# Fitting a minibinder to an oily patch on an acyltransferase

A tryptophan sits on a loop of the Microbacterium hatanonis acyltransferase, beside helices rich in oily side chains and dotted with positive charges. This is the site for a 90-residue minibinder. No design here has been made or tested; the structures and the outcomes are all computed.

Target sequence: MWSSCPVKVYVFSLLIYFNNHVLNKIPSRRLRLFWYRRVMRFSIARGSFVHLGVTFDTWKNFSMGSGSVINAGCRVDNRALITIGASVSISQNVTLLTGDHDLFDVAFAGRTRPINIRDHVFIGTSAIVLPGITLSAASAVAAGSLVAKDVPAGQIVGGVPAKPISGLRPSGLNYDASYGPLFQ

Starting binder: DLDDLEALFRILEKHFDDARRVRESFELDGESYIRFIFRHRNESSGSPLWFVLAYNLDRDDLDVYFGYSSGDTIYFINDDGRTFAFRRSS

Structure prediction before any mutation:
Amino acid sequence: MWSSCPVKVYVFSLLIYFNNHVLNKIPSRRLRLFWYRRVMRFSIARGSFVHLGVTFDTWKNFSMGSGSVINAGCRVDNRALITIGASVSISQNVTLLTGDHDLFDVAFAGRTRPINIRDHVFIGTSAIVLPGITLSAASAVAAGSLVAKDVPAGQIVGGVPAKPISGLRPSGLNYDASYGPLFQ
Amino acid sequence: DLDDLEALFRILEKHFDDARRVRESFELDGESYIRFIFRHRNESSGSPLWFVLAYNLDRDDLDVYFGYSSGDTIYFINDDGRTFAFRRSS
């Protein structure tokens, strides 16, 4: 609705520009979280953090549960909803994509599909998660991987494209990712 | 809270060509507001754009308005479709 108003489009672009070039680089975590929650309208639970240099493609469309962290330099393409659960650890320079184009569409129209990242998921440095993916509880993604398919609970995947590379993670995980070691 | 918003204002004002804050009471709801109003000069059209953080002092609630000039009137709209206008006296 509001996106069809020309004035909103121009000023909205200014909002995203300031977020991605100014506000996301403020050293104060408290002030960054205030901006994210109150101005960008993100739902970020207590005890969770978004580190320096994380970029977002739009306001809203973002939810993060308790005890979770997004490390520096990640791109969060939230043109469709991105839901992150509790105790999730997302390492540096991870790309979460919700938008793409259908290469078989003669009009090359853009499309968006949401990403769901459940509790206790770990995503390694520089991984890419494609649109429409669900990472089920306790799954893990090795550094540098391209995730093109849903990952079942507890499964560890890696590679380009990511495939199962190990047995399942233990049941009963009870750590807080923002408290435990943060993987750079 | 208002302290965080004041700190944010100080950072943001450096990136706009005019920034100010205005305290208002709205008679209809009886609540007090402070508005942080930022003006940005549009390079291509020359018409300024406004960004407004409207803080409700009674409910600790923050609203975001986007604005543009048309003649001597500035029009504002938020994400819920609420609008208001401000006419310059000169």

The binder meets the site mainly through its first helix and a sheet of strands. Each design adds mutations to the best design so far and is compared with it. Mutations are always in the binder, and the residues they touch are the target's.

## The sheet and its neighbors

Is L53F with D79L a gain, a loss or a wash? Binder L53, on strand 3, rests on target V39, while loop residue D79 touches that tryptophan, W59, and pairs with K60. The prediction is a loss. F53 finds no steady partner, and L79 keeps W59 but cannot form the salt bridge. Either change could be responsible.

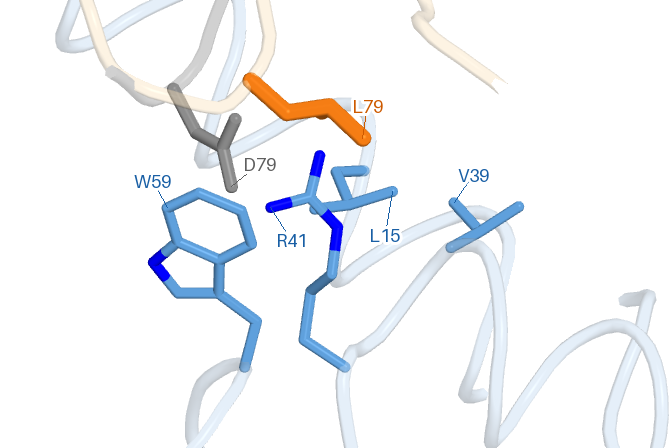
D79L near target V39, R41 and W59, with the old binder laid onto the new pose, the old side chain gray, the new one orange and the target blue. Dashes in these pictures mark polar contacts in a single prediction; the text follows the consensus of the predictions, so the two can differ.

Would D1L and D60Q make the binder better? D1, at the chain's tip, forms a salt bridge with target R30, and D60 on strand 4 holds R38 by charge and a backbone hydrogen bond. Probably not; the modelled design looks worse. L1 reaches R38, but Q60 only grazes it. Giving up those charge pairs is a plausible cost.

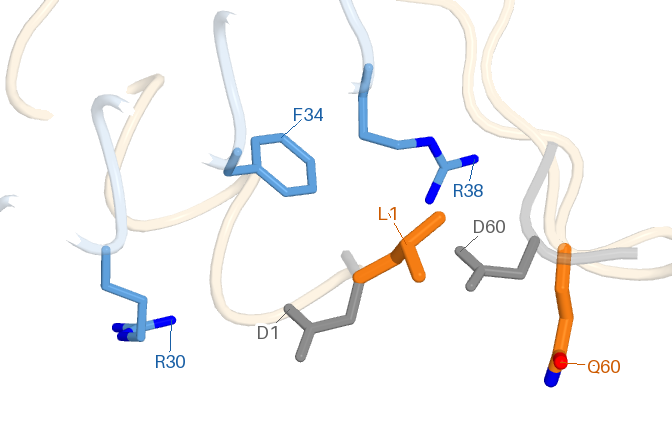
D1L and D60Q beside target R30, F34 and R38.

What happens to target engagement when L53F and D79L come with L62V? L53 touches target V39, D79 meets W59 and K60, and strand 4's L62 contacts F34, R38 and R41. Engagement is predicted to weaken. F53 now reaches W35 and V39, and L79 trades K60 for K8 and F12, while V62 loses F34. The new contacts apparently do not repay what is disturbed.

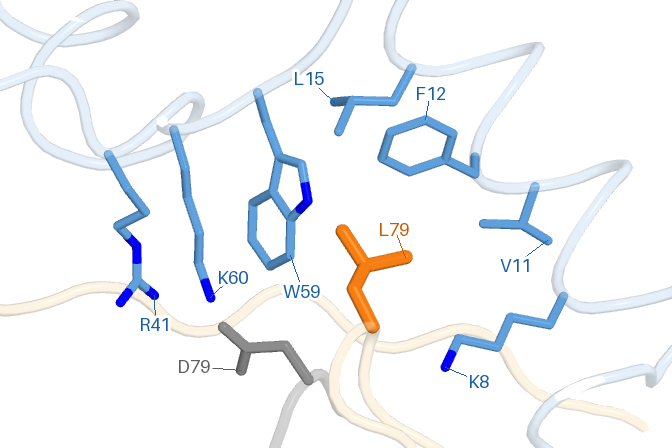
D79L among target K8, F12, W59 and K60.

Would the binder bind better or worse after L49F and L62Y? L49 on strand 3 lies against target Y10 and V11, and L62 against F34 and R38. Far worse, by prediction. The binder has no reliable placement, so contacts cannot explain the result, though the rings may be too bulky for these spots.

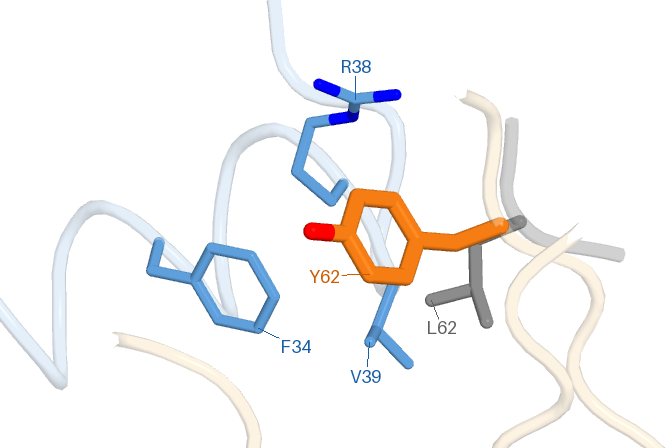
L62Y with target F34, R38 and V39.

Are L53A and D63R likely to reinforce the interaction? L53 covers target V39, and D63 on strand 4 forms a salt bridge with R41. No, they are predicted to undermine it badly, leaving no trustworthy pose. Alanine offers less packing and arginine would face a like charge, so both are suspects.

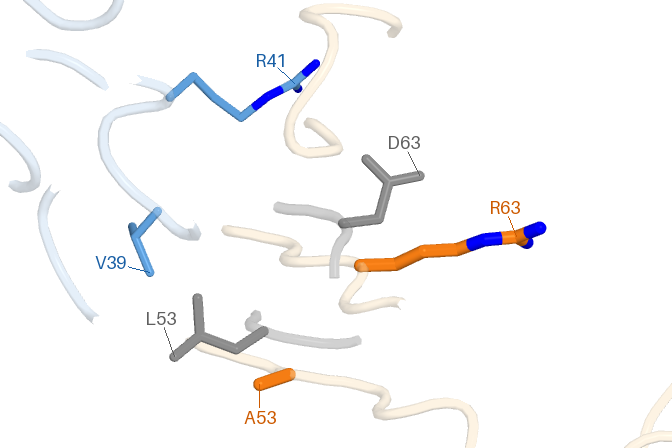
D63R and L53A with target V39 and R41.

## The first helix and the strands beside it

Do L5Q and D63H add up to a gain, a loss or a wash? L5 on helix 1 leans on target F34, and D63 pairs with R41. A large predicted loss, with no settled pose. A polar glutamine probably suits the phenylalanine poorly, and histidine lacks the negative charge that attracts arginine.

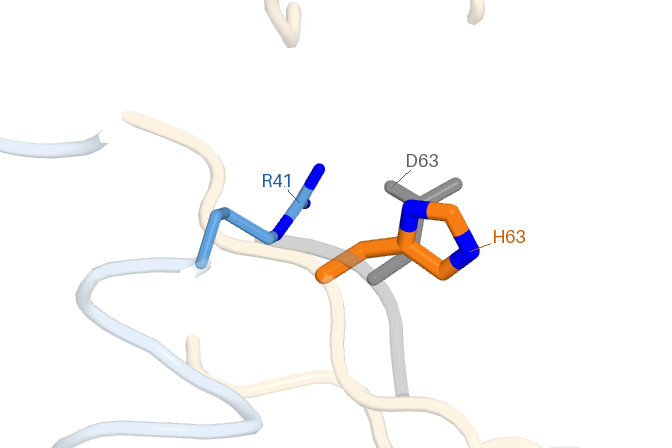
D63H next to target R41.

Would H15Q and L53M improve things? The helix's H15 touches target F18 and V22, while L53 touches V39. Probably not; the model looks worse. Q15 keeps both partners, but M53 hardly reaches V39, and binder V64 loses target W59. Looser packing along the sheet may be the cause.

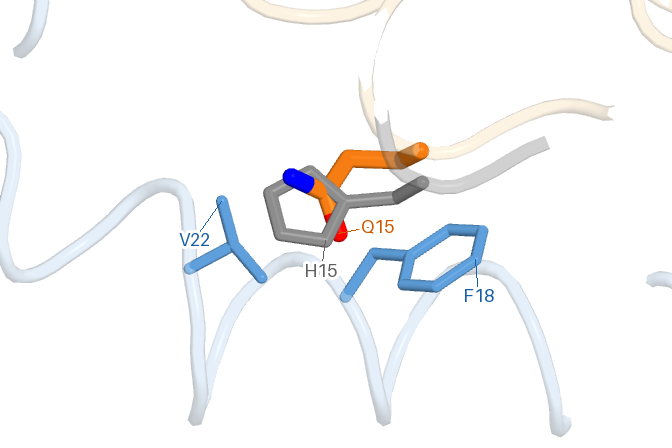
H15Q against target F18 and V22.

How should engagement respond to H15L, L53W and V64E? H15 meets target F18 and V22, L53 meets V39, and strand 4's V64 sits against V39 and W59. It is expected to be much weaker. No dependable pose emerges, but placing a charge and a large ring against the same oily patch is a likely problem.

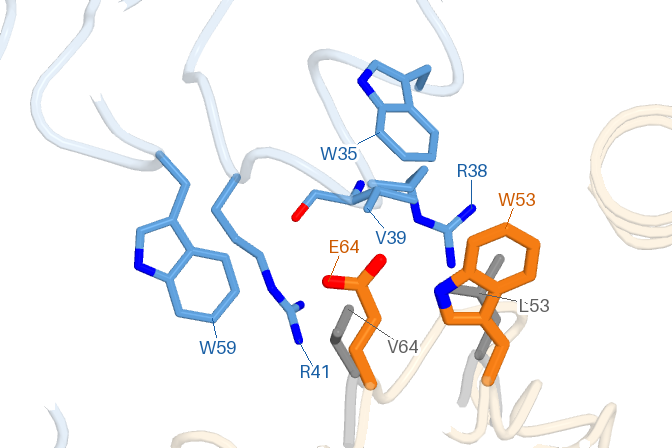
V64E and L53W near target W35, V39 and W59, with the variant laid onto the earlier design's pose.

Is binding better or worse with L12F, D60Y and D63K? The helix's L12 just brushes target L23 and W35, while the two aspartates pair with R38 and R41. Much worse, the prediction says, and the pose is uncertain. Removing both acids, and reversing one charge, could account for that, though the bulk of F12 may contribute.

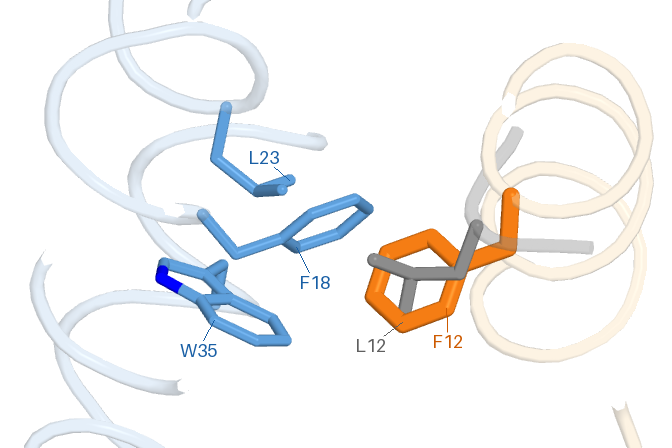
L12F near target F18, L23 and W35.

Could A7W, D63Y and F66W reinforce the interface? A7 on the helix touches target L31, D63 pairs with R41, and F66 on strand 4 nestles among V11, F12, L15 and W59. No, they are expected to undermine it severely, and the binder cannot be placed with confidence. Crowding by the tryptophans or the missing salt bridge may be to blame.

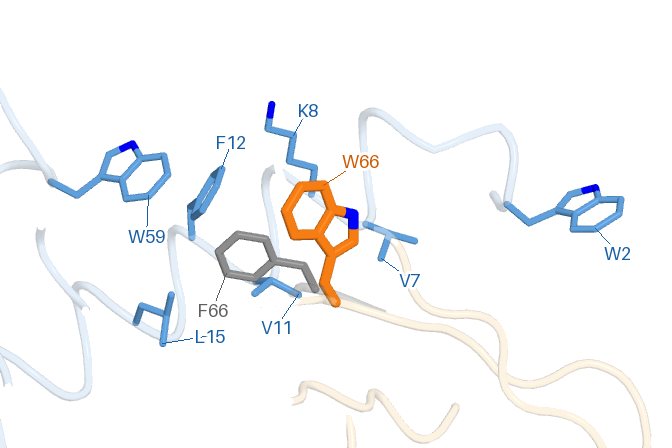
F66W among target V11, F12, L15 and W59.

## The chain's tip, the helix face and the sheet

Gain, loss or wash for D1G, V52A and T73I? D1 pairs with target R30, whereas V52 on strand 3 and T73 on strand 5 have no lasting target contact. A predicted gain, and all three mutations carry forward, replacing the starting binder as the best design so far. G1 only skims F34 and R38, and A52 and I73 remain out of steady contact. Binder L49 gains target L14, while binder F51 loses W35. These contacts do not explain the improvement.

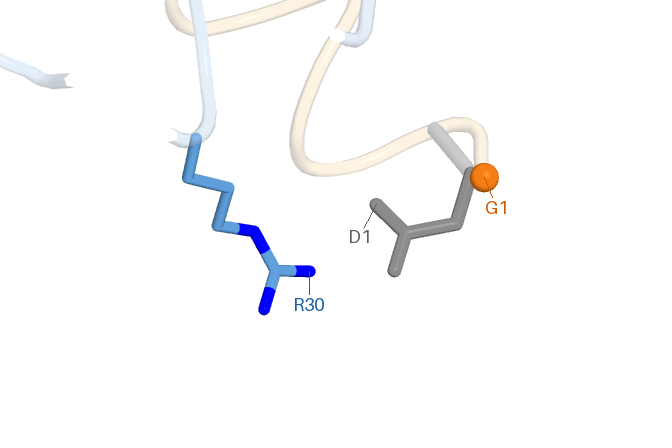
D1G beside target R30.

Would L8E and L49F make this new binder better? L8 on the helix lies against target F34 and W35, and L49 against Y10, V11 and L14. Probably not; it looks far worse. The modelled binder shifts, with E8 pairing with R30 and F49 moving to F18, while binder D4 loses its own bridge to R30. The new charge may be pulling the helix out of its oily seat, and the larger ring may add to the displacement.

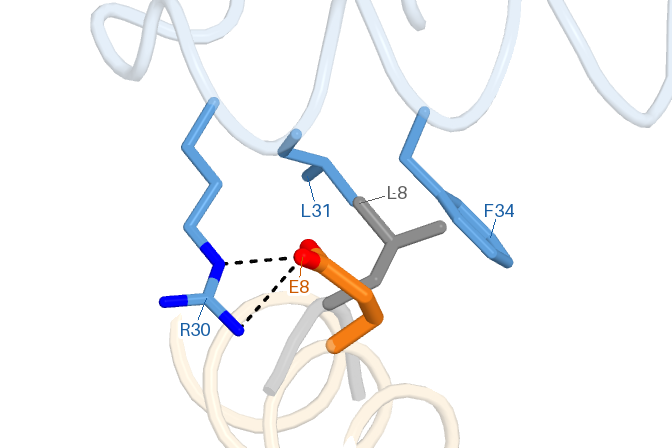
L8E with target R30, L31 and F34, the old binder laid onto the new pose.

What do H15S and I77R mean for engagement? H15 contacts target F18 and V22, and I77 on strand 5 contacts W2. Engagement is predicted to be weaker. R77 still touches W2, but S15 scarcely reaches either partner, suggesting that serine is too short for this spot.

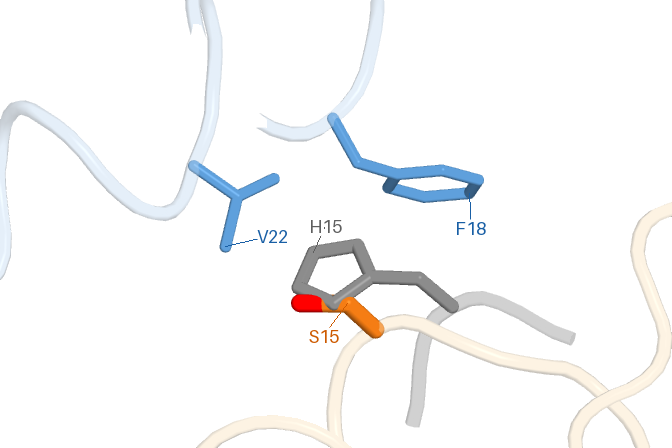
H15S with target F18 and V22.

Would binding be better or worse after I11L and D63E? I11 on the helix rests on target I26, and D63 pairs with R41. Far worse in the computation. L11 keeps I26 and adds L31, yet E63 makes only glancing contact with R41. Glutamate has the same charge and one more carbon, so the salt bridge may depend on geometry too, although I11L could share the blame.

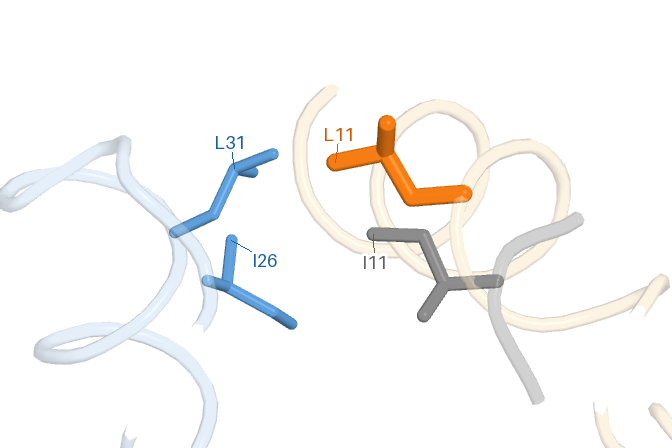
I11L beside target I26 and L31.

Is the interaction likely to be reinforced by L5F, L8K and L53H? On the helix, L5 touches target F34 and L8 touches F34 and W35, while L53 on the sheet covers V39. No, it is predicted to be greatly undermined. The placement is too uncertain to read contacts from, but a charged lysine and a polar histidine probably suit these oily partners poorly.

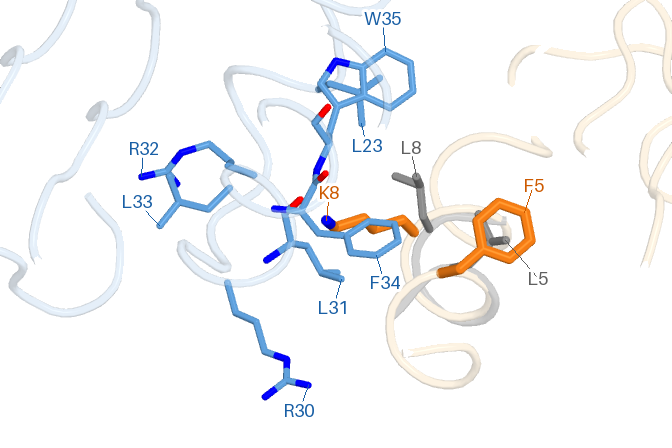
L8K and L5F near target L31, F34 and W35, with the variant laid onto the earlier design's pose.

Are L8I and H40W a gain, a loss or a wash? L8 touches target F34 and W35, and H40 on strand 2 touches L14. A predicted gain, and both mutations join the best design so far. I8 keeps its partners and adds L23, W40 spans L14 and F18, and binder L12 also gains F18. Fuller coverage of the oily surface is the likely reason, though neither mutation can be credited alone.

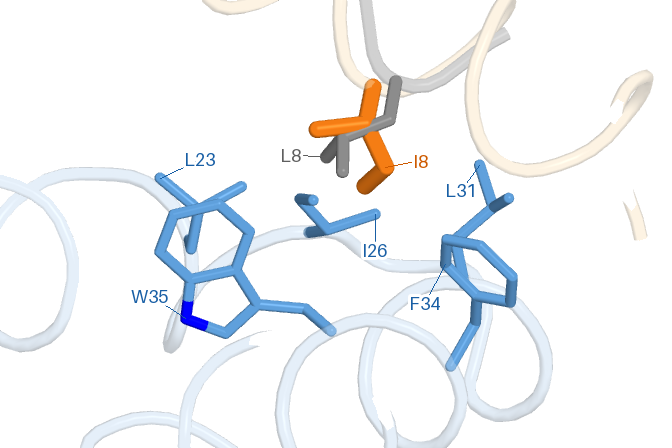
L8I among target L23, F34 and W35.

Would A54V and Y68D make the binder better? A54 on strand 3 has no regular partner on the target, while Y68 on strand 4 leans on target W2. Probably not; the prediction looks worse. V54 also lacks a partner, and D68 touches W2 and V7, but binder D79 loses a salt bridge with target K8. Replacing an aromatic ring with a charge beside nonpolar residues may be the cost.

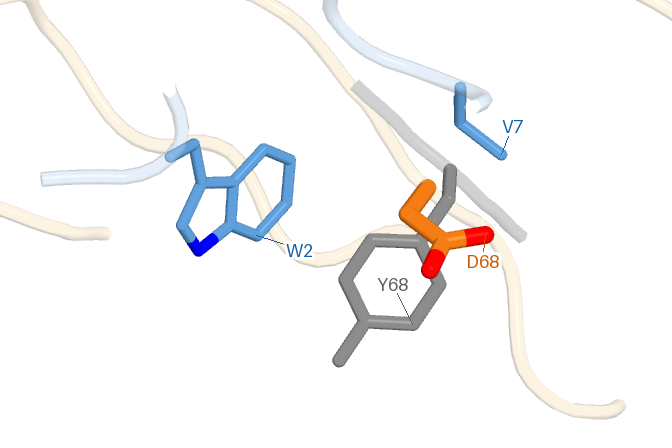
Y68D beside target W2 and V7.

## The whole interface

The best design overall carries D1G, L8I, H40W, V52A and T73I. It is predicted to be far better than the starting binder, and its interface is modelled with confidence.

Final binder: GLDDLEAIFRILEKHFDDARRVRESFELDGESYIRFIFRWRNESSGSPLWFALAYNLDRDDLDVYFGYSSGDIIYFINDDGRTFAFRRSS

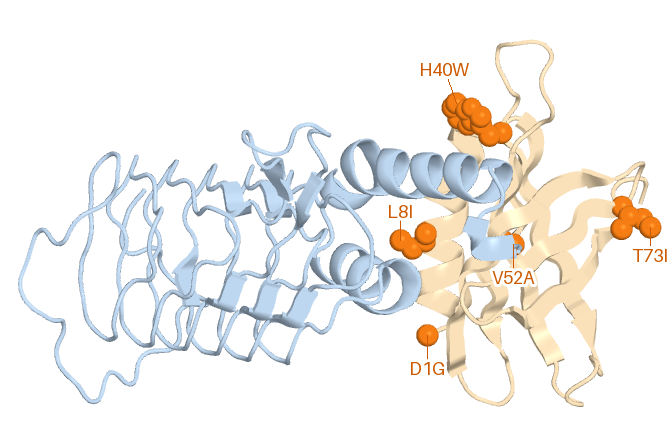
The final complex, with the target pale blue, the binder pale orange and the side chains that differ from the start as orange spheres.

The predictions favor a binder that covers the target's oily helices with nonpolar side chains of fitting size. On the binder's helix, L5, A7, I8, I11 and L12 cover the surface around target L23, I26, L31, F34 and W35, and position 15 seems to need enough length to reach F18 and V22. On the binder's sheet, a large ring at 40 spans target L14 and F18, the aliphatic L49, L53, L62 and V64 supply close packing, and the aromatic F66 and Y68 lie against target F12 and W2, respectively.

They also favor acids facing the target's positive charges: binder D4 with R30, D60 with R38, D63 with R41, and D79 with K8 and K60. Every design that replaces D63 fares far worse, even with glutamate, whereas the acid at the chain's tip appears dispensable.

Because mutations always come in groups here, the lesson for any one position is an inference. With that limit, the predictions favor keeping those paired aspartates and the leucine at binder position 53, and avoiding charges at 8, 64 and 68 or rings at 49 and 62.